Interviewer: This site on amidophosphoribosyltransferase mixes aromatic rings with charges of both signs, mostly on helices. A binder has to cover the rings without stranding the charges. Here are the sequences.

Target: MTGGYYQTPIKQLLSDFKYRQQMSLARELAHFLARRIYKLIDQEIIAMPQAIQPVPLHWRRQAKRGFNQAQLIANELSQYLNIPVIENIKRLRSTQSQAELDAKQRQHNLDNAFQLRKPITYNSIALVDDVYTTGATMHEISETILQQQTIEIQHWAVARTIISD

Starting minibinder: QKSSGERRAEAYRKLARYDDPEADRLFSESLALLRGNPETRAIADELVDAILSATSKEEARAVIEEYHRRAKRLQ

A model of the two together, with the target as the first chain:
Amino acid sequence: MTGGYYQTPIKQLLSDFKYRQQMSLARELAHFLARRIYKLIDQEIIAMPQAIQPVPLHWRRQAKRGFNQAQLIANELSQYLNIPVIENIKRLRSTQSQAELDAKQRQHNLDNAFQLRKPITYNSIALVDDVYTTGATMHEISETILQQQTIEIQHWAVARTIISD
Amino acid sequence: QKSSGERRAEAYRKLARYDDPEADRLFSESLALLRGNPETRAIADELVDAILSATSKEEARAVIEEYHRRAKRLQ
């Protein structure tokens, strides 16, 4: 197993370095977002949610990156705001999820299908993402939740903070 | 009685009202350095308490700068 030995230590060292850099970045981004959240709260534009849920990373991006930046940001943000991180929303990835959908739903849910794994025990949460693009992912997650529960959901991203019902 | 997490959050909220992004960055960095070492964790609590007691933006900034220099030296 000589080849495996040499490859594993080097890949692990590079992964550890990249992870540490991303942790430092996540801390900075979480700080920036926390300041904006506190200002909005002081202006009575939003209320502090009871918990935060990081947006689950698309499986293609997770395979490429090896980590979920939204998770890293949420973990740091939890320290700044003193509210818990939850993981009640999961991404559907398996052949089982495909087999359980009809053809029409399969087309709609190909890459962004989400499942509420267990009931949310809070009346107010925020979804957190590292990169804001179109908001489609956050809206899909929100729809998944609201089909089963009535709770307040805020959308938080580094580029901007979005409030939705 | 408030937990240390609640007191830290209160300090962050107070600093956000001062609208001094550099001070906020130094405060966050100082807490990360001081809390990351058990031997300096009490100093992080001192910094939080000093911010909660500060009566002005300028006092808070000066406290943060002093603790930041101290945190860097202890690394």
């Amino acid at each position: 197993m000589t080849g495996g030995y040499y490859q594993t230590p080097i890949k692990q060292l590079l992964s550890d370095f990249k992870y540490r850099q991303q942790m430092s970045l996540a801390r900075e981004l979480a700080h920036f977002l926390a300041r904006r959240i506190y200002k909005l709260i002081d202006q009575e534009i939003i209320a502090m949610p009871q918990a935060i849920q990081p947006v689950p990373l698309h499986w293609r991006r997770q395979a490429k990156r090896g980590f979920n930046q939204a998770q890293l940001i949420a973990n740091e943000l939890s320290q700044y705001l003193n509210i818990p991180v939850i993981e009640n929303i999961k991404r559907l990835r398996s052949t089982q999820s495909q087999a359980e959908l009809d053809a029409k739903q399969r087309q709609h849910n190909l890459d962004n299908a989400f499942q509420l794994r267990k009931p949310i025990t809070y009346n107010s949460i925020a979804l957190v993402d590292d990169v804001y693009t179109t908001g489609a992912t956050m809206h899909e997650i929100s729809e998944t939740i609201l089909q089963q529960q009535t709770i307040e959901i805020q959308h938080w991203a580094v580029a901007r903070t979005i409030i939705s019902d | 009685q408030k937990s240390s997490g609640e007191r830290r959050a209160e300090a962050y909220r107070k600093l956000a009202r001062y609208d001094d992004p550099e001070a906020d960055r130094l405060f966050s960095e100082s807490l990360a350095l001081l809390r990351g070492n058990p031997e300096t964790r009490a100093i992080a609590d001192e910094l939080v308490d000093a911010i909660l007691s500060a009566t002005s933006k300028e006092e808070a900034r000066a406290v943060i700068e002093e603790y930041h220099r101290r945190a860097k030296r202890l690394q």

How does the binder sit?

Designer: All the structures and outcomes here are model predictions, with no experimental test behind them. The binder's first two helices and their connecting loop face target His31, Arg35, Tyr38, Lys39, Asp42 and Tyr80. Each candidate is built from, and compared with, the best design so far, the incumbent.

Interviewer: The first candidate is p.Asp24Glu, in binder helix 2. The aspartate lies against target His31 and Arg35, forming a salt bridge with the arginine. What does a longer acid do?

Designer: It is predicted to bind worse, and no reliable binding mode emerges. The charge is unchanged, so perhaps the extra methylene misplaces the carboxylate in this setting.

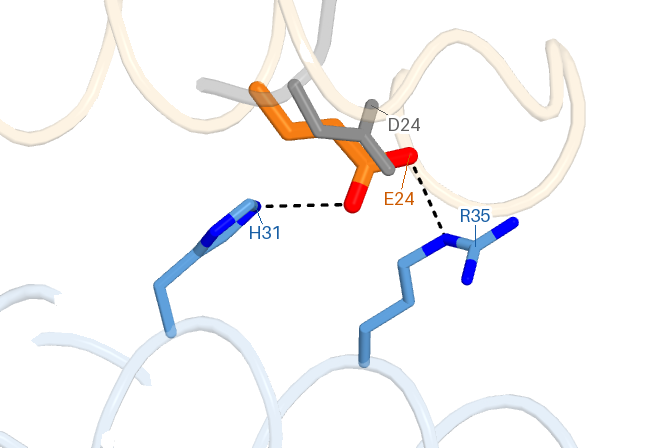
Binder p.Asp24Glu near target His31 and Arg35, with the old side chain gray, the new one orange and target residues blue. Dashes in these pictures mark polar contacts in a single prediction; some don't hold up in repeat predictions, and the text doesn't count them.

Interviewer: What about p.Glu6Val, in helix 1, where the glutamate only grazes target Asn82?

Designer: Predicted binding is essentially unchanged. Valine grazes Asn82 too, suggesting that this peripheral side chain contributes little. The starting design remains the incumbent.

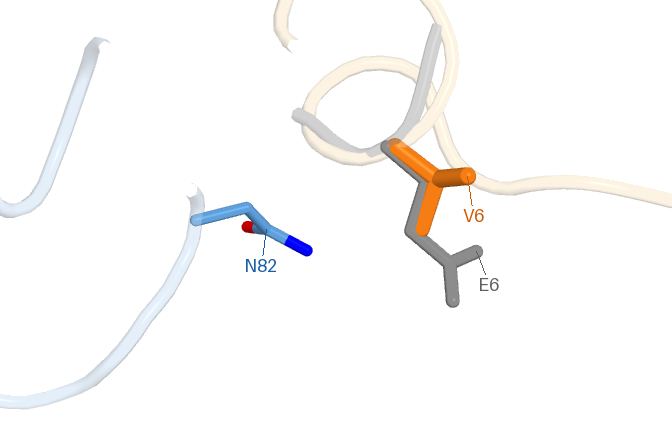
Binder p.Glu6Val beside target Asn82.

Interviewer: Next come p.Arg13Phe, p.Arg17Tyr and p.Pro21Glu together. In helix 1, Arg13 rests on target Tyr38 and pairs with Asp42, which Arg17 also touches. Pro21, in helix 2, leans on target Arg35.

Designer: The combination is predicted to destabilize the complex, leaving the binder's placement uncertain. Removing both positive charges near Asp42 is a plausible cause, but the three substitutions can't be separated.

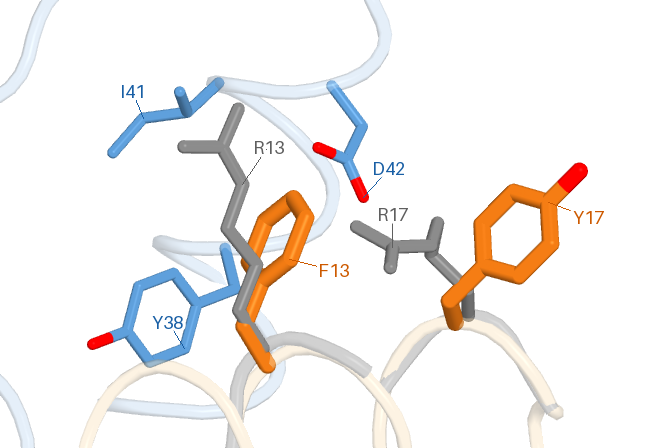
Binder p.Arg13Phe and p.Arg17Tyr, overlaid on the incumbent's pose, with target Tyr38, Ile41 and Asp42.

Interviewer: And p.Gly5Ala? That helix 1 glycine hardly reaches target Asn82.

Designer: This candidate is predicted to bind worse, with no dependable docking. Alanine usually suits a helix, and so faint a contact doesn't explain the loss.

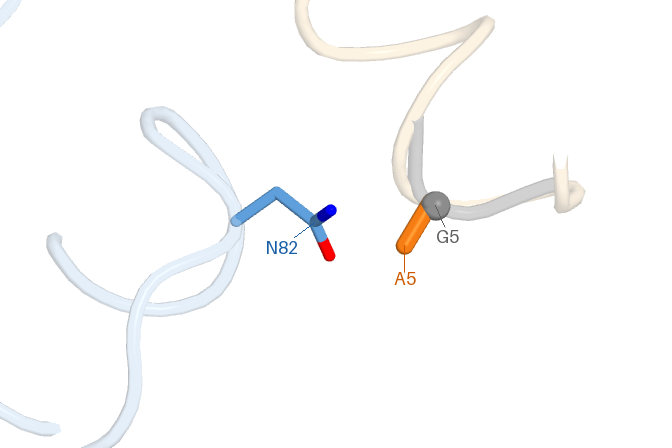
Binder p.Gly5Ala, superimposed on the incumbent's pose, near target Asn82.

Interviewer: In p.Ala16Val, the original helix 1 alanine just brushes target Arg35, Tyr38 and Lys39. How does valine fare?

Designer: It is predicted to stabilize the complex greatly, and this becomes the incumbent. Valine packs against those same residues. Arginine and lysine have hydrocarbon stems beneath their charged tips, so the added methyl groups probably fill a nonpolar gap between those stems and the tyrosine ring.

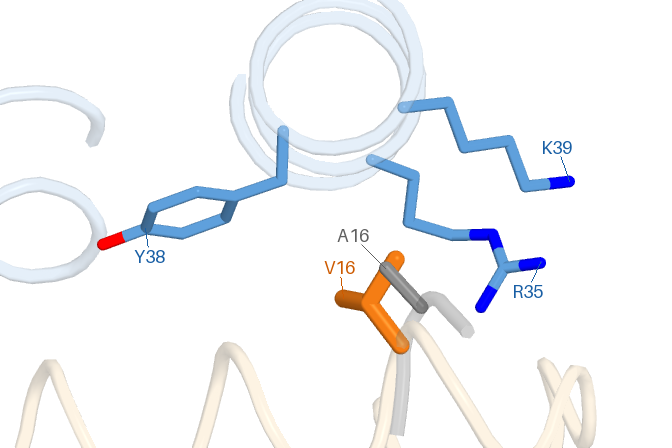
Binder p.Ala16Val among target Arg35, Tyr38 and Lys39.

Interviewer: With Val16 in place, what of p.Arg13Pro? The arginine still lies on target Tyr38 and bridges to Asp42.

Designer: Predicted binding is far worse, and the model finds no convincing arrangement. Proline can't form the salt bridge and lacks the backbone hydrogen a helix needs, so it may damage both contact and fold.

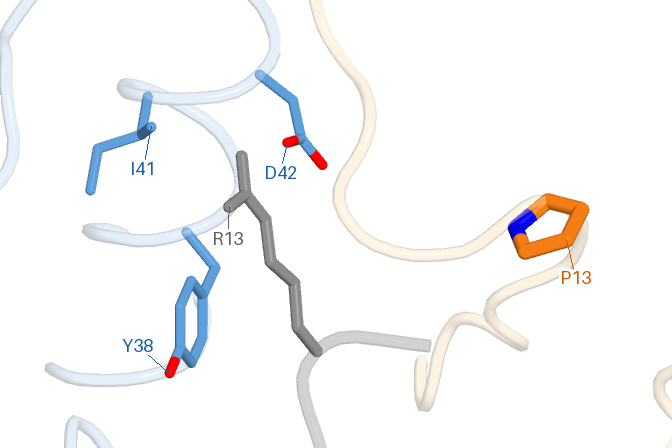
Binder p.Arg13Pro, overlaid on the incumbent's pose, with target Tyr38, Ile41 and Asp42.

Interviewer: Now p.Gly5Pro, p.Arg13Gln and p.Asp20Ala. Gly5 skims target Asn82, Arg13 holds Tyr38 and Asp42, and the loop residue Asp20 skims Arg35.

Designer: Together they are predicted to destabilize the complex severely, with no trustworthy pose. Losing the Asp42 salt bridge could matter, but so could the other changes, so this is no verdict on glutamine alone.

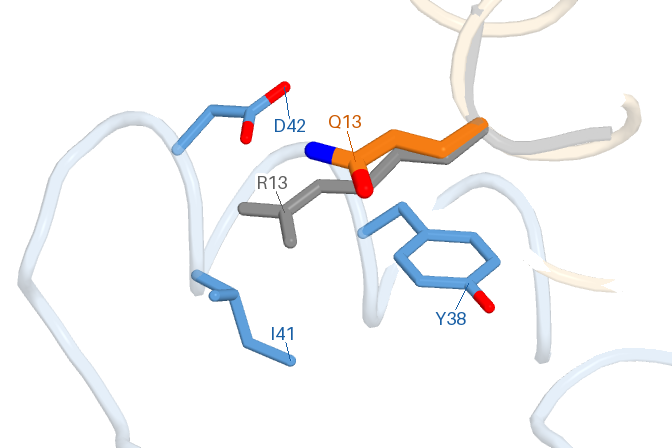
Binder p.Arg13Gln, placed on the incumbent's pose, with target Tyr38, Ile41 and Asp42.

Interviewer: What if p.Arg13Leu alone replaces that arginine against target Tyr38 and Asp42?

Designer: The candidate is predicted to bind far worse, and its position is unresolved. Leucine favors helices and could cover a ring, but offers a carboxylate nothing. I infer that this position needs a polar partner for Asp42.

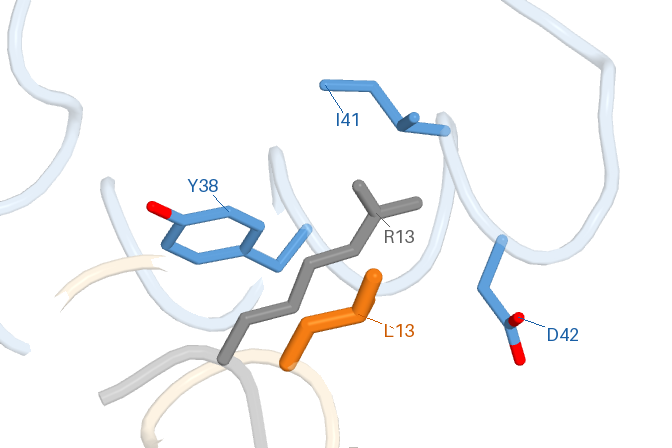
Binder p.Arg13Leu with target Tyr38, Ile41 and Asp42.

Interviewer: Another candidate combines p.Arg17Glu, p.Arg25Lys and p.Glu29Val. Arg17 now forms a salt bridge with target Asp42. In helix 2, Arg25 lightly touches target Glu28 and His31, while Glu29 has no lasting contact.

Designer: A large destabilization is predicted, without a credible docked structure. An acid at position 17 would turn attraction to Asp42 into repulsion, making it the likeliest cause, though it isn't isolated.

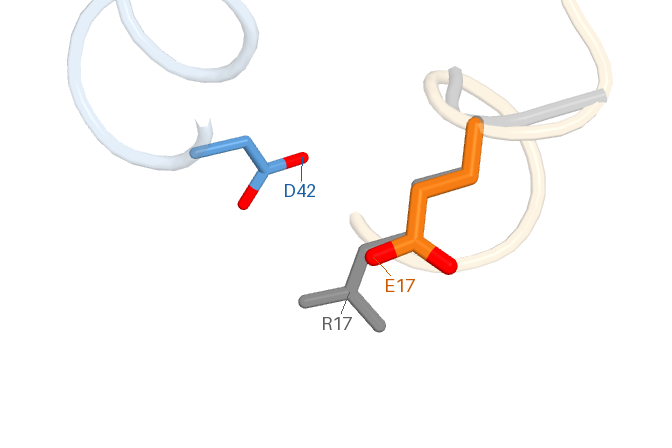
Binder p.Arg17Glu, superimposed on the incumbent's pose, near target Asp42.

Interviewer: Then p.Tyr12Phe, p.Arg13His and p.Ile64Val. Tyr12, in helix 1, hydrogen-bonds to the backbone and side chain of target His31 and packs against Ala34, Tyr38 and Tyr80. Arg13 has its Tyr38 and Asp42 contacts, and Ile64, in helix 4, makes no steady contact with the target.

Designer: This trio is predicted to bind far better, and all three carry forward in the new incumbent. Phe12 gives up the hydrogen bonds and nestles against target His31, Ala34, Arg35, Tyr38 and Tyr80. His13 packs on Tyr38 and Asp42 and hydrogen-bonds to the latter. Val64 stays out of the interface, and Val16 loses its packing with Tyr38.

Phenylalanine may suit this largely nonpolar hollow, while histidine supplies both a ring and the polar group that leucine lacks. No single substitution can take the credit, however.

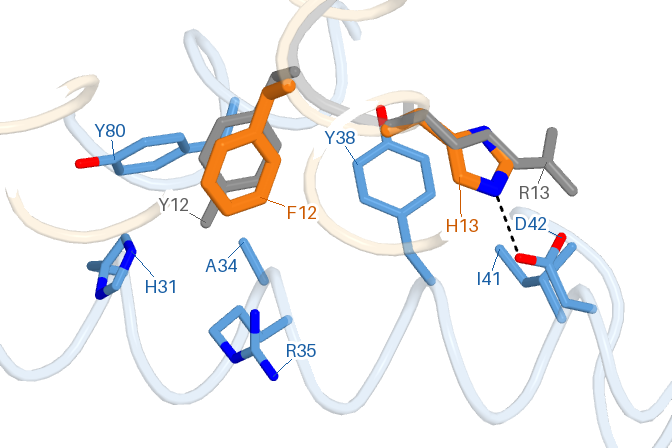
Binder p.Tyr12Phe and p.Arg13His with target His31, Ala34, Arg35, Tyr38, Ile41, Asp42 and Tyr80.

Interviewer: In this incumbent, Ala9 of helix 1 sits against target Leu81. What does p.Ala9Ser do?

Designer: It is predicted to leave stability about where it is, so alanine stays. Serine keeps the Leu81 contact, and is presumably small enough to fit the same space.

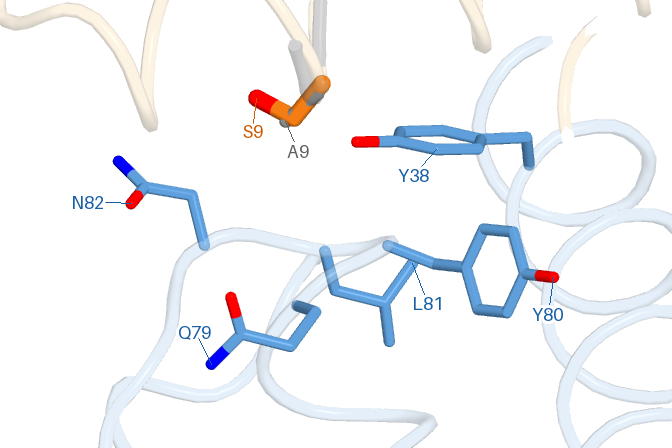
Binder p.Ala9Ser with target Tyr38, Gln79, Tyr80, Leu81 and Asn82.

Interviewer: And p.Ala9Met, at that same contact with target Leu81?

Designer: Methionine is predicted to destabilize the complex greatly. It still packs on Leu81 and also reaches Asn82, but touching more needn't mean fitting better. The longer chain may crowd a spot where the helix approaches closely.

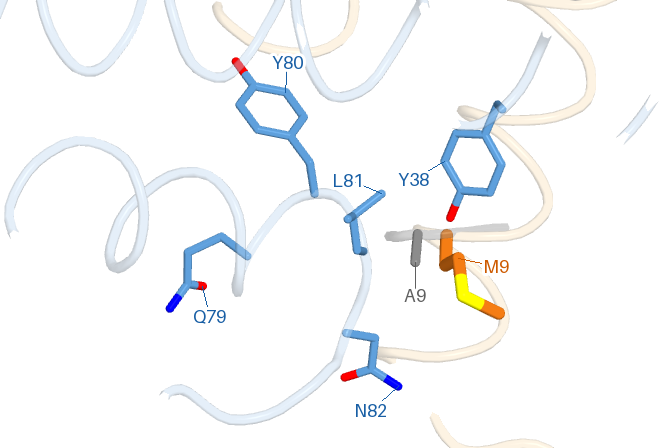
Binder p.Ala9Met with target Tyr38, Gln79, Tyr80, Leu81 and Asn82.

Interviewer: How about p.Arg17Trp, replacing the arginine that pairs with target Asp42?

Designer: Much worse binding is predicted, and no clear binding mode remains. This time position 17 changes alone, which supports the idea that a flexible, positive side chain suits Asp42 better than a bulky neutral ring.

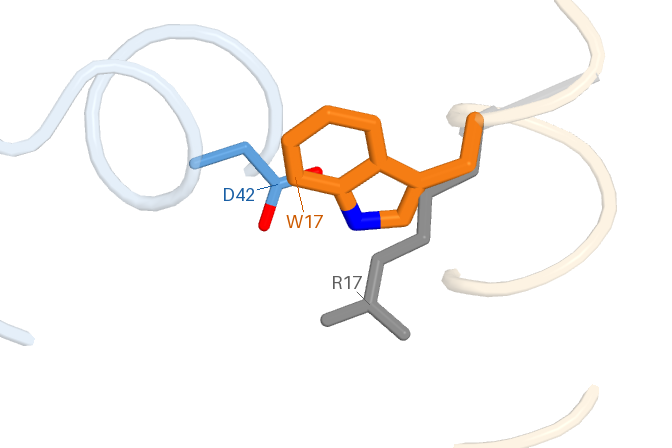
Binder p.Arg17Trp, overlaid on the incumbent's pose, near target Asp42.

Interviewer: Consider p.Arg17Tyr, p.Asp19Gln and p.Arg25His. Arg17 pairs with target Asp42, the loop's Asp19 forms salt bridges with Arg35 and Lys39, and Arg25 just grazes His31.

Designer: The set is predicted to bind far worse, and can't be placed with confidence. It strips away partners for both the acidic and the basic parts of the site. Either loss might be enough, but their shares are unknown.

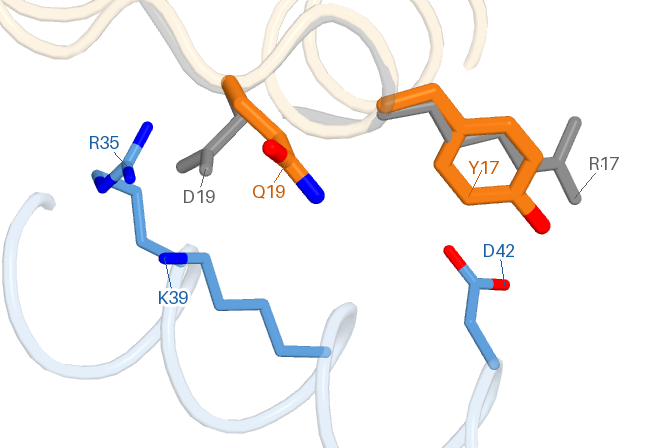
Binder p.Asp19Gln and p.Arg17Tyr, placed on the incumbent's pose, with target Arg35, Lys39 and Asp42.

Interviewer: What does p.Ala9Phe do where alanine meets target Leu81?

Designer: It is predicted to destabilize the complex sharply, with no well-defined pose. With serine tolerated and both methionine and phenylalanine disfavored, size looks more important here than hydrophobicity.

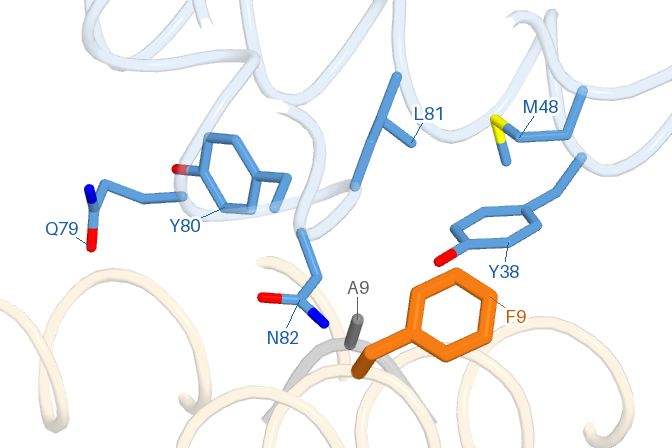
Binder p.Ala9Phe with target Tyr38, Met48, Gln79, Tyr80, Leu81 and Asn82.

Interviewer: Now p.Asp24Glu appears again, on the current incumbent. Here Asp24 has a backbone hydrogen bond with target His31, and both packs against and forms a salt bridge with Arg35.

Designer: This time it is predicted to bind better, and it becomes the incumbent. Glu24 keeps the Arg35 salt bridge, and packs against and hydrogen-bonds to His31, while Phe12 loses its packing on Arg35. The longer reach may serve both target residues more comfortably. The same substitution is unfavorable in the starting design, so its value apparently depends on the changes made since, perhaps those nearby in helix 1.

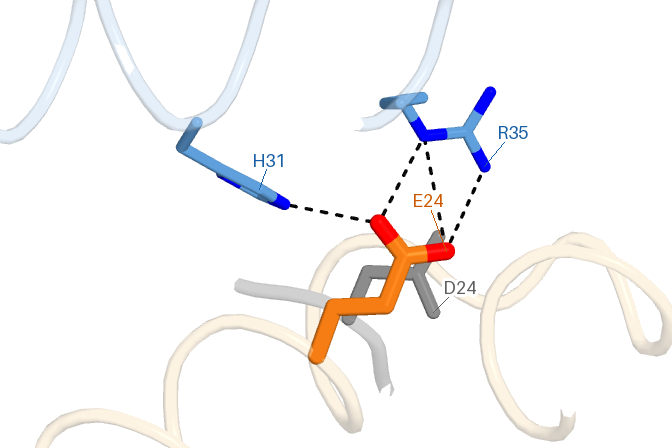
Binder p.Asp24Glu with target His31 and Arg35.

Interviewer: What follows from p.Glu24Arg, given that glutamate's hold on target His31 and Arg35?

Designer: The complex is predicted to be far less stable, and the docking becomes uncertain. A positive charge now stands where an acid paired with Arg35, so repulsion is the likely explanation.

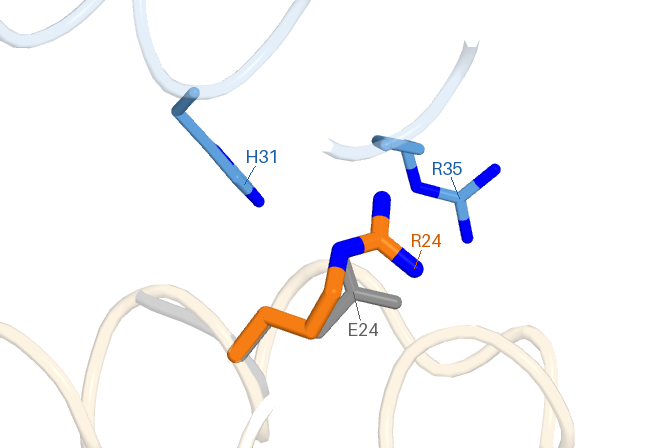
Binder p.Glu24Arg, superimposed on the incumbent's pose, with target His31 and Arg35.

Interviewer: And p.Glu6Gln, where the glutamate still only brushes target Asn82?

Designer: No appreciable change in binding is predicted, so it isn't kept. Glutamine brushes Asn82 as well, and binder Arg8 gains hydrogen bonds to the backbone and side chain of target Gln79, without evident benefit. As with valine, position 6 seems permissive.

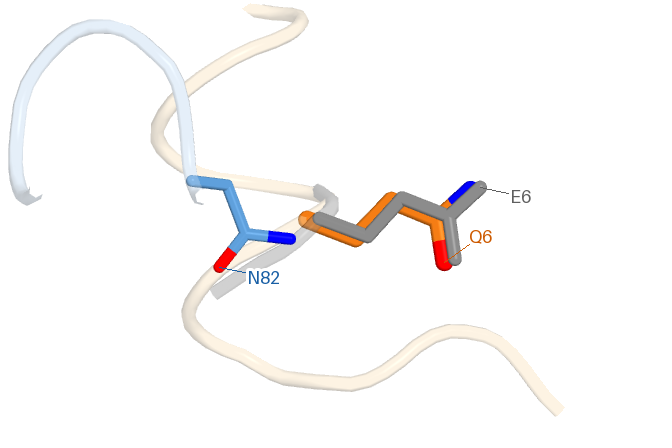
Binder p.Glu6Gln beside target Asn82.

Interviewer: Which design comes out best overall?

Designer: The one carrying p.Tyr12Phe, p.Arg13His, p.Ala16Val, p.Asp24Glu and p.Ile64Val. It is predicted to bind far better than the starting design, with a confidently modelled interface.

Final sequence: QKSSGERRAEAFHKLVRYDDPEAERLFSESLALLRGNPETRAIADELVDAILSATSKEEARAVVEEYHRRAKRLQ

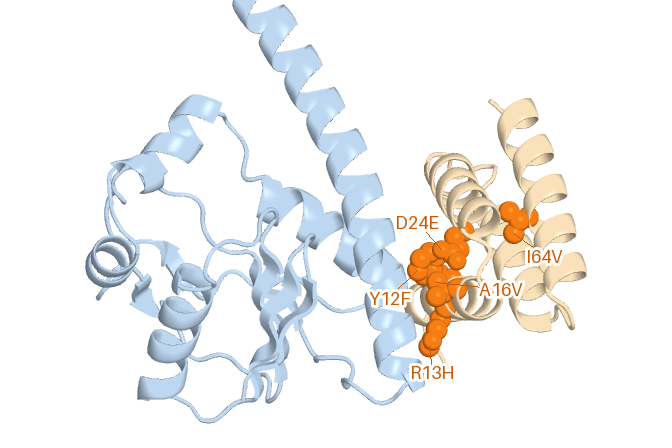
The whole final complex, with the target pale blue, the binder pale orange and side chains that differ from the start as orange spheres.

Interviewer: So what does this target want from a binder?

Designer: The predictions favor a snug nonpolar center bordered by matched polar groups. In the center, binder Phe12 sits among target His31, Ala34, Tyr38 and Tyr80, and a compact hydrophobic residue, Val16, meets Arg35 and Lys39. Binder Pro21 and Ser28 add packing against Arg35 and Tyr80, respectively.

Target Asp42 appears to want a hydrogen-bonding residue at binder position 13 and arginine at 17. Target Arg35 and Lys39 are met by the acid at 19, and Arg35 also by one at 24, where glutamate is favored only in the remodelled interface. Position 9 is best kept small and Gly5 left alone, while position 6 tolerates change. The predictions argue against bulk at 9, proline or leucine at 13, a large ring at 17, and like charges facing Asp42 or Arg35.